Scientist: The target is the sulfur carrier protein ThiS from Hyphomicrobiales: MALTVNGERRSLHARTPRELLAELELEGEFFAIAVNRRVITKARWNEAVLRDGDSVEIVTPRQGG

The starting antibody Fv, numbered sequentially along each chain, is: VH: QVQLVQSGAEVKKPGASVKVSCKASGYKFGYKFIHWVRQAPGQRLEWMGDIALQLDQTGYNQKFKGRVTITRDTSASTAYMELSSLRSEDTAVYYCARGFSGPYDSWGQGTLVTVSS VL: DIVMTQSPLSLPVTPGEPASISCRSRQSVDPDDDDNYFAWYLQKPGQSPQLLIYKISNRFSGVPDRFSGSGSGTDFTLKISRVEAEDVGVYYCFQRTPDTTTFGGGTKLEIK

Backbone model:
């Protein structure tokens, strides 16, 4: 599957936002995720479907110390 | 097995800067966060900030924002923490650590930074 | 920052006897949350911290089964069923939230 992650094209196997975090080894950290400019809430990370050509933004919500 | 090896101890004067390195081995560098934590003598551990190596994104404890800069060099499998405008209360052991399902499963050996006039 | 309060601050223990260390967090922890990041560390004299317990009650790889963690909400406990000489050091509770990463003040376990 070809995804664009934070502006970089990548060949990945992930089918959901949660699987994407696991494949990138980002589990155990805090993020906000948007797919095609739409925020995917954490409650939907196991259910939302990533499709070939999707643009994904993964950002850290560094709100304080 | 996972290893994080830090640069050696440093002695600095107030107002100077220090840059501590953390070289990783035994896992694929660039897929995990590296966290920086310090421990002043007789004090609790204090989180300073982190870097998402894959995303080249940093997060900082607001206490240190403006004085700490965390960077990486993927070709050298190394993360760096630079602390500027040093004060005597910055005397501490500085650790790097790798994330594991939230907490940190691997820690560097620590780098003593002594700030004295 | 979130205040994490440990008790006791110093814990002298006779070898072979149980030990119990408490941690109170001002911010509640849900044990069923996938992002539950409450943990316990041991820092042995002269060493870096080492992970003992993650997600409140899970022993990290290689940690003896005499160590157990429990708790929910704001109150957490680390228990050692039979203290051994190698258990000496400072024990820290640990919590992460989207806003903060905080360690407790520590409990020094000593052999008496």

Colleague: All structures here are modeled, so every effect on binding is a prediction rather than a measurement.

Scientist: What does light D99N, in CDR-L3, do?

Colleague: Binding is expected to stay about the same. The model cannot place the antibody reliably with or without this negative charge, so the start remains the running best.

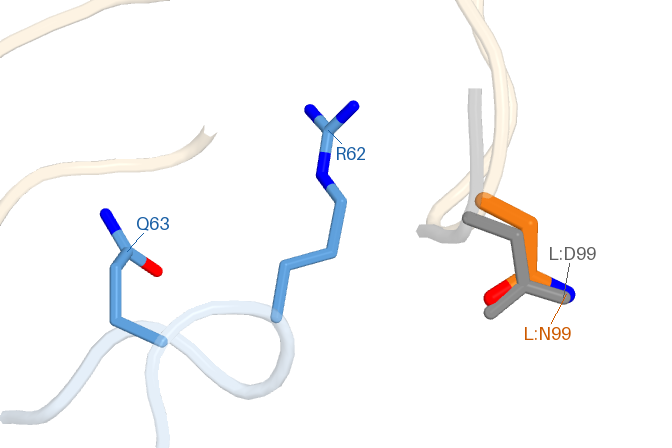
Light D99N near target R62 and Q63, with the old side chain gray, the new one orange and target residues blue. In every panel, a dashed line is a polar contact in that particular model; the description keeps to bonds found in a majority of the models.

Scientist: And an aromatic ring there, light D99F?

Colleague: Again, no real change is predicted. The binding position stays uncertain, leaving no contacts to interpret.

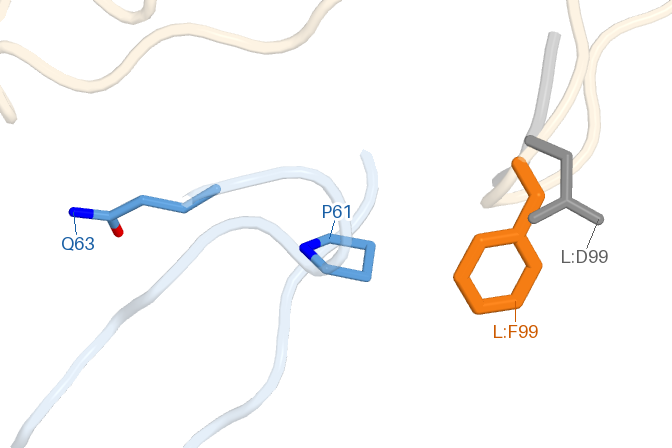
Light D99F with target P61 and Q63.

Scientist: What about light R96K, in the same loop?

Colleague: This candidate is expected to be a stronger binder and becomes the running best. A credible pose emerges, with light K96 forming a salt bridge to target E29, hydrogen bonding to the G28 backbone and resting against F30. Arginine is positive too, so lysine's smaller tip may simply fit this loop better.

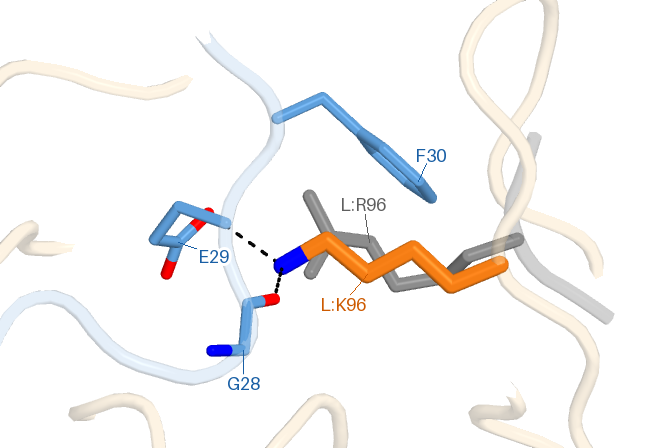
Light R96K with target G28, E29 and F30.

Scientist: Suppose we add heavy D50L in CDR-H2 and light D35T in CDR-L1?

Colleague: The prediction is a weaker binder, with no reliable pose. Heavy D50 sits near the like charge of target E29, so removing it looks helpful. But light D35 forms salt bridges with target R18 and K42, which threonine cannot. That loss may dominate, though either mutation could be responsible.

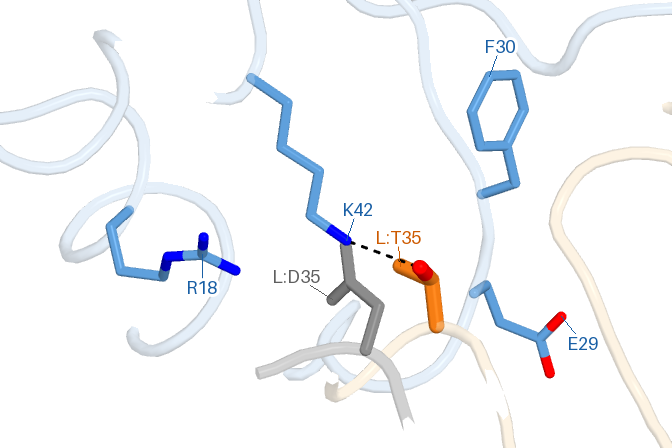
Light D35T with target R18, E29, F30 and K42.

Scientist: How about heavy K32N with heavy F33R, in CDR-H1?

Colleague: Expect a weaker binder that no longer docks convincingly. In the running best, heavy K32 pairs with target E25, while heavy F33 lies against target L26, E29, F31 and T60. Putting arginine into that partly hydrophobic patch may be costly, but its effect is entangled with the lost salt bridge.

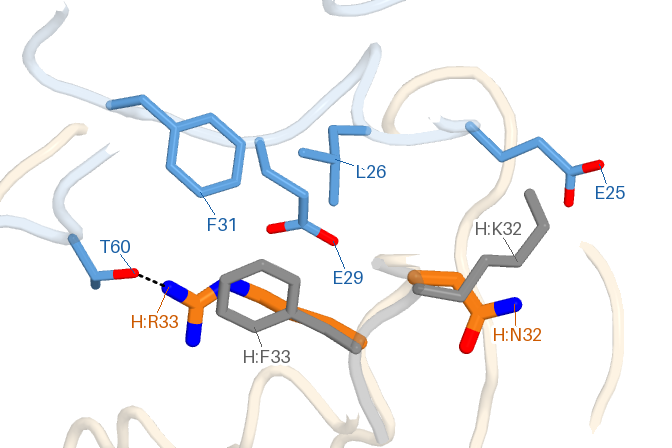
Heavy F33R and K32N with target E25, L26, E29, F31 and T60.

Scientist: And heavy G102L in CDR-H3, together with light T97Y in CDR-L3?

Colleague: That pair is expected to make a weaker binder, without a settled pose. Heavy G102 only grazes target E27 and G28, and light T97 just brushes target F30. Larger side chains may lack room, or the loop may need glycine's flexibility.

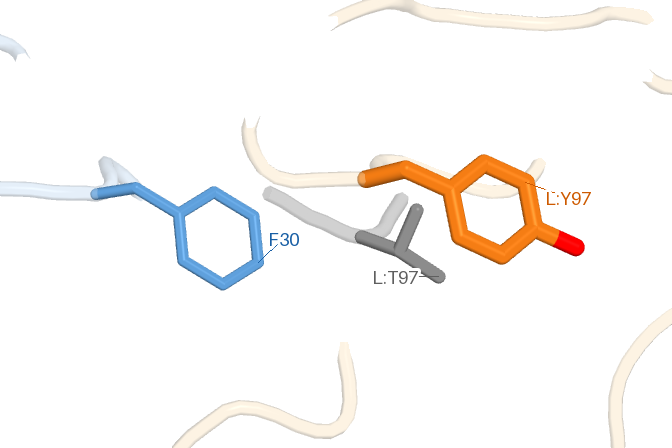
Light T97Y with target F30.

Scientist: What happens with heavy Y31F in CDR-H1 plus light D35W?

Colleague: A weaker binder is predicted, and its placement becomes uncertain. Heavy Y31 touches target L24 and hydrogen bonds to R10, and phenylalanine lacks its hydroxyl. Tryptophan removes the light D35 salt bridges to target R18 and K42. Both candidates replacing that aspartate fare worse, suggesting its charge matters, though neither isolates it.

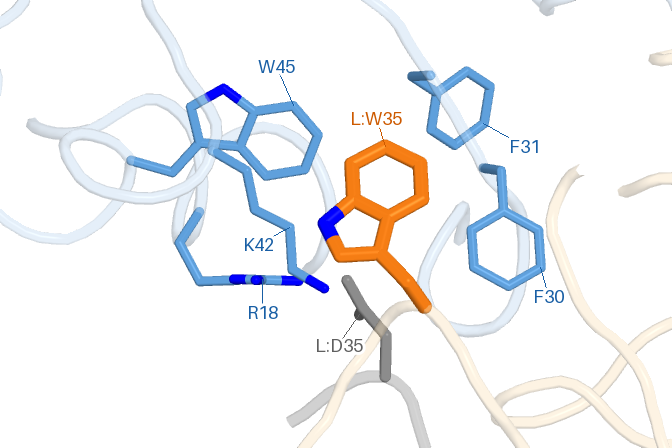
Light D35W laid onto the earlier design's pose, with target R18, F30, F31, K42 and W45.

Scientist: What does heavy S101H do in CDR-H3?

Colleague: It is expected to be about as strong a binder, so we keep serine. Serine skims target E27 and G28, whereas histidine settles against E27. Meanwhile heavy Q57 loses contact with target V59, perhaps offsetting that gain.

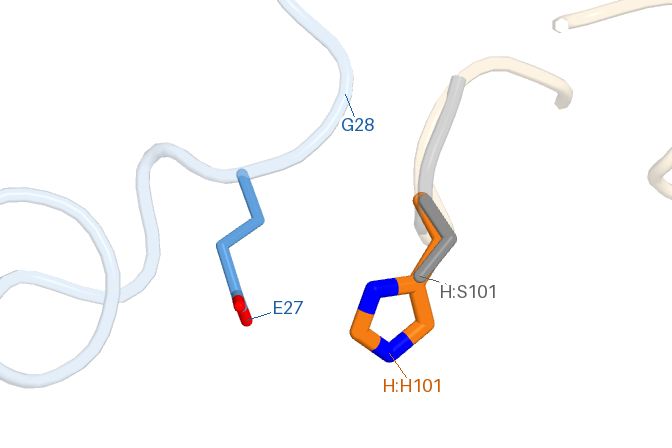
Heavy S101H with target E27 and G28.

Scientist: And light K96N with light P98Y?

Colleague: This one is expected to be a weaker binder, with no dependable pose. Asparagine is shorter than lysine and cannot form the salt bridge to target E29. Tyrosine also replaces a proline resting on target F30. Losing lysine is the likelier cause, given its earlier effect alone.

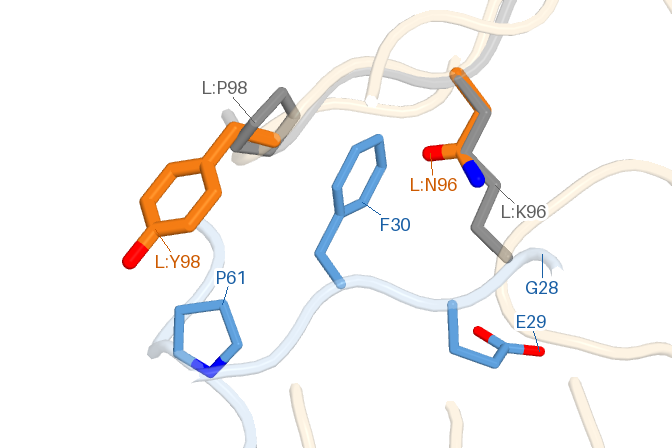
Light K96N and P98Y laid onto the earlier design's pose, with target G28, E29, F30 and P61.

Scientist: What about heavy L55W, in CDR-H2?

Colleague: A stronger binder is expected, and tryptophan joins light K96 in the running best. Leucine reaches only target L26, while the broad indole ring also covers N6 and I58. That extra buried surface probably outweighs the loss of heavy Q57's contact with target V59.

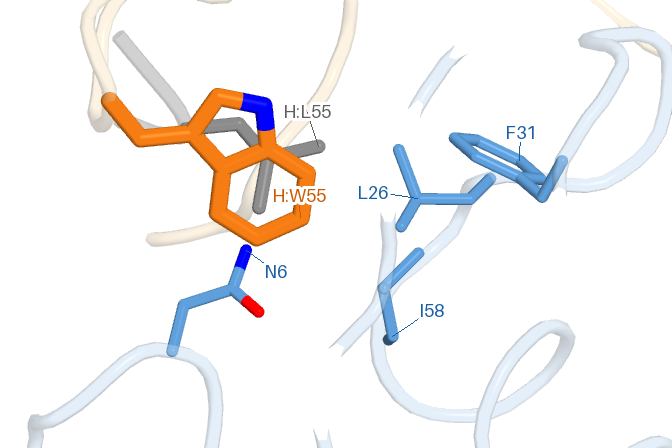
Heavy L55W with target N6, L26, F31 and I58.

Scientist: Next, heavy D56N in CDR-H2 and heavy P103S in CDR-H3?

Colleague: Together they are expected to give a stronger binder, and both carry forward. Neither position touches the target consistently, before or after. Elsewhere, the salt bridge to target R18 passes from light D35 to light D34. The contacts don't explain the improvement.

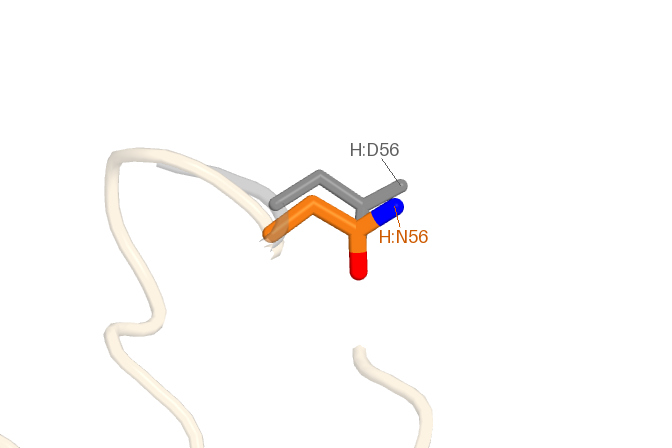
Heavy D56N, with no target residue close enough to draw.

Scientist: And heavy F100Y, also in CDR-H3?

Colleague: Predicted binding is essentially unchanged, so phenylalanine stays. It has only a glancing contact with target E27, and tyrosine finds no lasting partner for its hydroxyl.

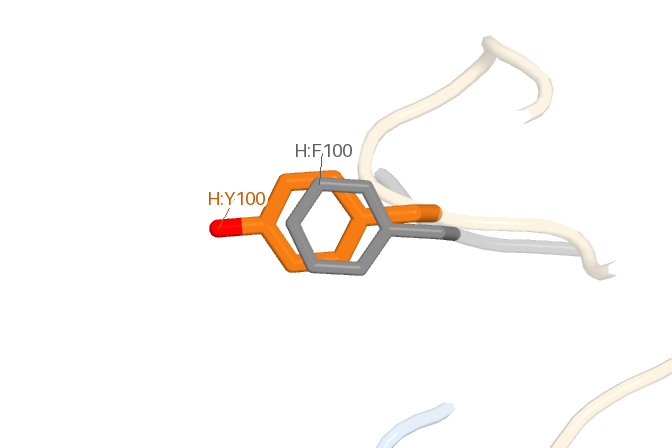
Heavy F100Y, with no target residue close enough to draw.

Scientist: How does heavy F33L with light P98E fare?

Colleague: It is expected to be a stronger binder, making it the running best. Light E98 keeps proline's contact with target F30 and adds a salt bridge to K42. Heavy L33 retains target E29 but gives up L26, F31 and T60.

Elsewhere, heavy Y31 gains a hydrogen bond to target E8, light D35 regains target R18 and touches F30, and heavy K32 loses its salt bridge to target E25. The new charge pairing plausibly helps, but neither mutation can claim the credit alone.

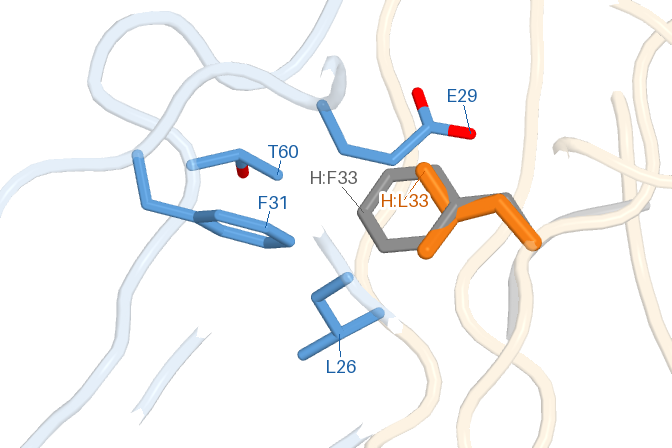
Heavy F33L with target L26, E29, F31 and T60.

Scientist: What about heavy Y31L with light N36T in CDR-L1?

Colleague: Expect a comparable binder, leaving the running best in place. Leucine keeps target L24 and L26 but loses tyrosine's hydrogen bonds to E8 and R10. Light position 36 makes no lasting contact either way.

Heavy K32 recovers its salt bridge to target E25, heavy W55 reaches target V5, and light D33 gains a backbone hydrogen bond with target R18. However, light D35 loses target R18 and F30, and light E98 loses its bridge to target K42. These shifts may cancel.

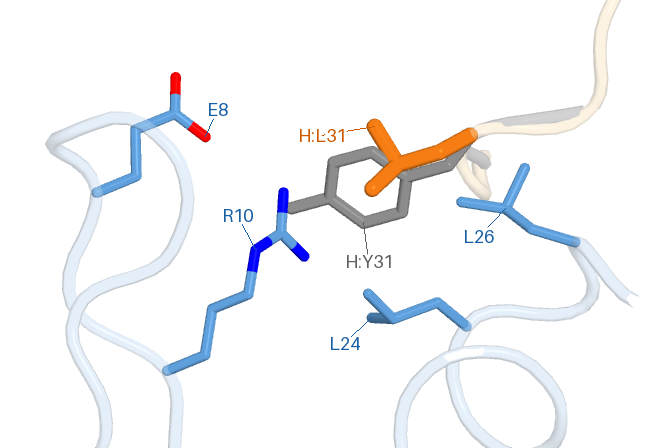
Heavy Y31L with target E8, R10, L24 and L26.

Scientist: And heavy Y31L with heavy K32P?

Colleague: Neither a stronger nor a weaker binder is expected, so the running best stands. Leucine again gives up the hydrogen bonds, now lying against target L24 and E25. Proline touches target E25 as lysine does, and heavy Q57 gains contact with target T60. Tyrosine's hydroxyl and lysine's charge both seem dispensable here.

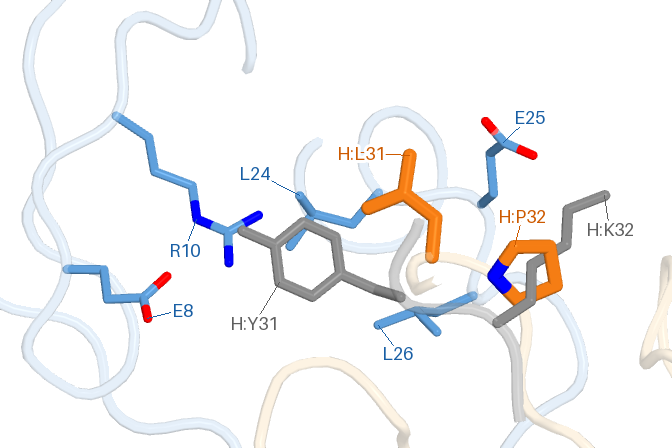
Heavy Y31L and K32P with target E8, R10, L24, E25 and L26.

Scientist: Which candidate is best overall?

Colleague: The one carrying light R96K and P98E with heavy F33L, L55W, D56N and P103S. It is expected to be a far stronger binder than the start, although confidence in its modeled interface is only moderate.

Its sequence is: VH: QVQLVQSGAEVKKPGASVKVSCKASGYKFGYKLIHWVRQAPGQRLEWMGDIALQWNQTGYNQKFKGRVTITRDTSASTAYMELSSLRSEDTAVYYCARGFSGSYDSWGQGTLVTVSS VL: DIVMTQSPLSLPVTPGEPASISCRSRQSVDPDDDDNYFAWYLQKPGQSPQLLIYKISNRFSGVPDRFSGSGSGTDFTLKISRVEAEDVGVYYCFQKTEDTTTFGGGTKLEIK

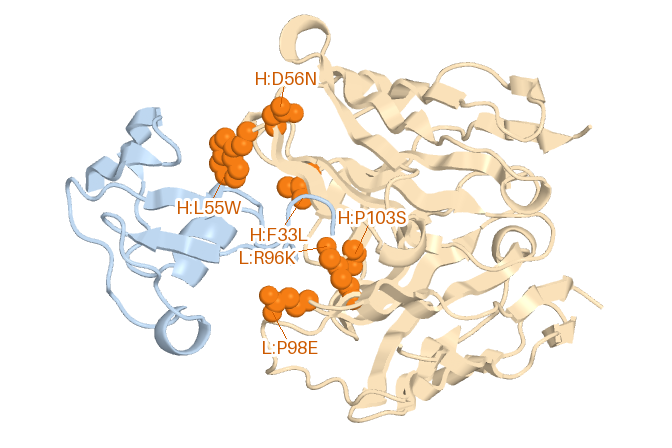
The final complex, with the target pale blue, the binder pale orange and side chains that differ from the start as orange spheres.

Scientist: So what does this target want from a binder?

Colleague: The predictions favor a close fit around the target loop from E27 to F30. Lysine at light 96 and heavy H35 engage target E29, light K55 pairs with target E27, and light Y37 lies along the loop. The small heavy S101 and G102 make backbone hydrogen bonds to target E27.

They also favor acidic side chains at light 34, 35 and 98, facing target R18 and K42, and a large aromatic at heavy 55 over target N6, L26 and I58. Tyrosine or leucine can serve at heavy 31, against target L24.

The clearest things to avoid are replacing light K96 or stripping the charge from light D35. Arginine at heavy 33 and added bulk at heavy 102 or light 97 also look unfavorable, though those warnings rest on paired mutations.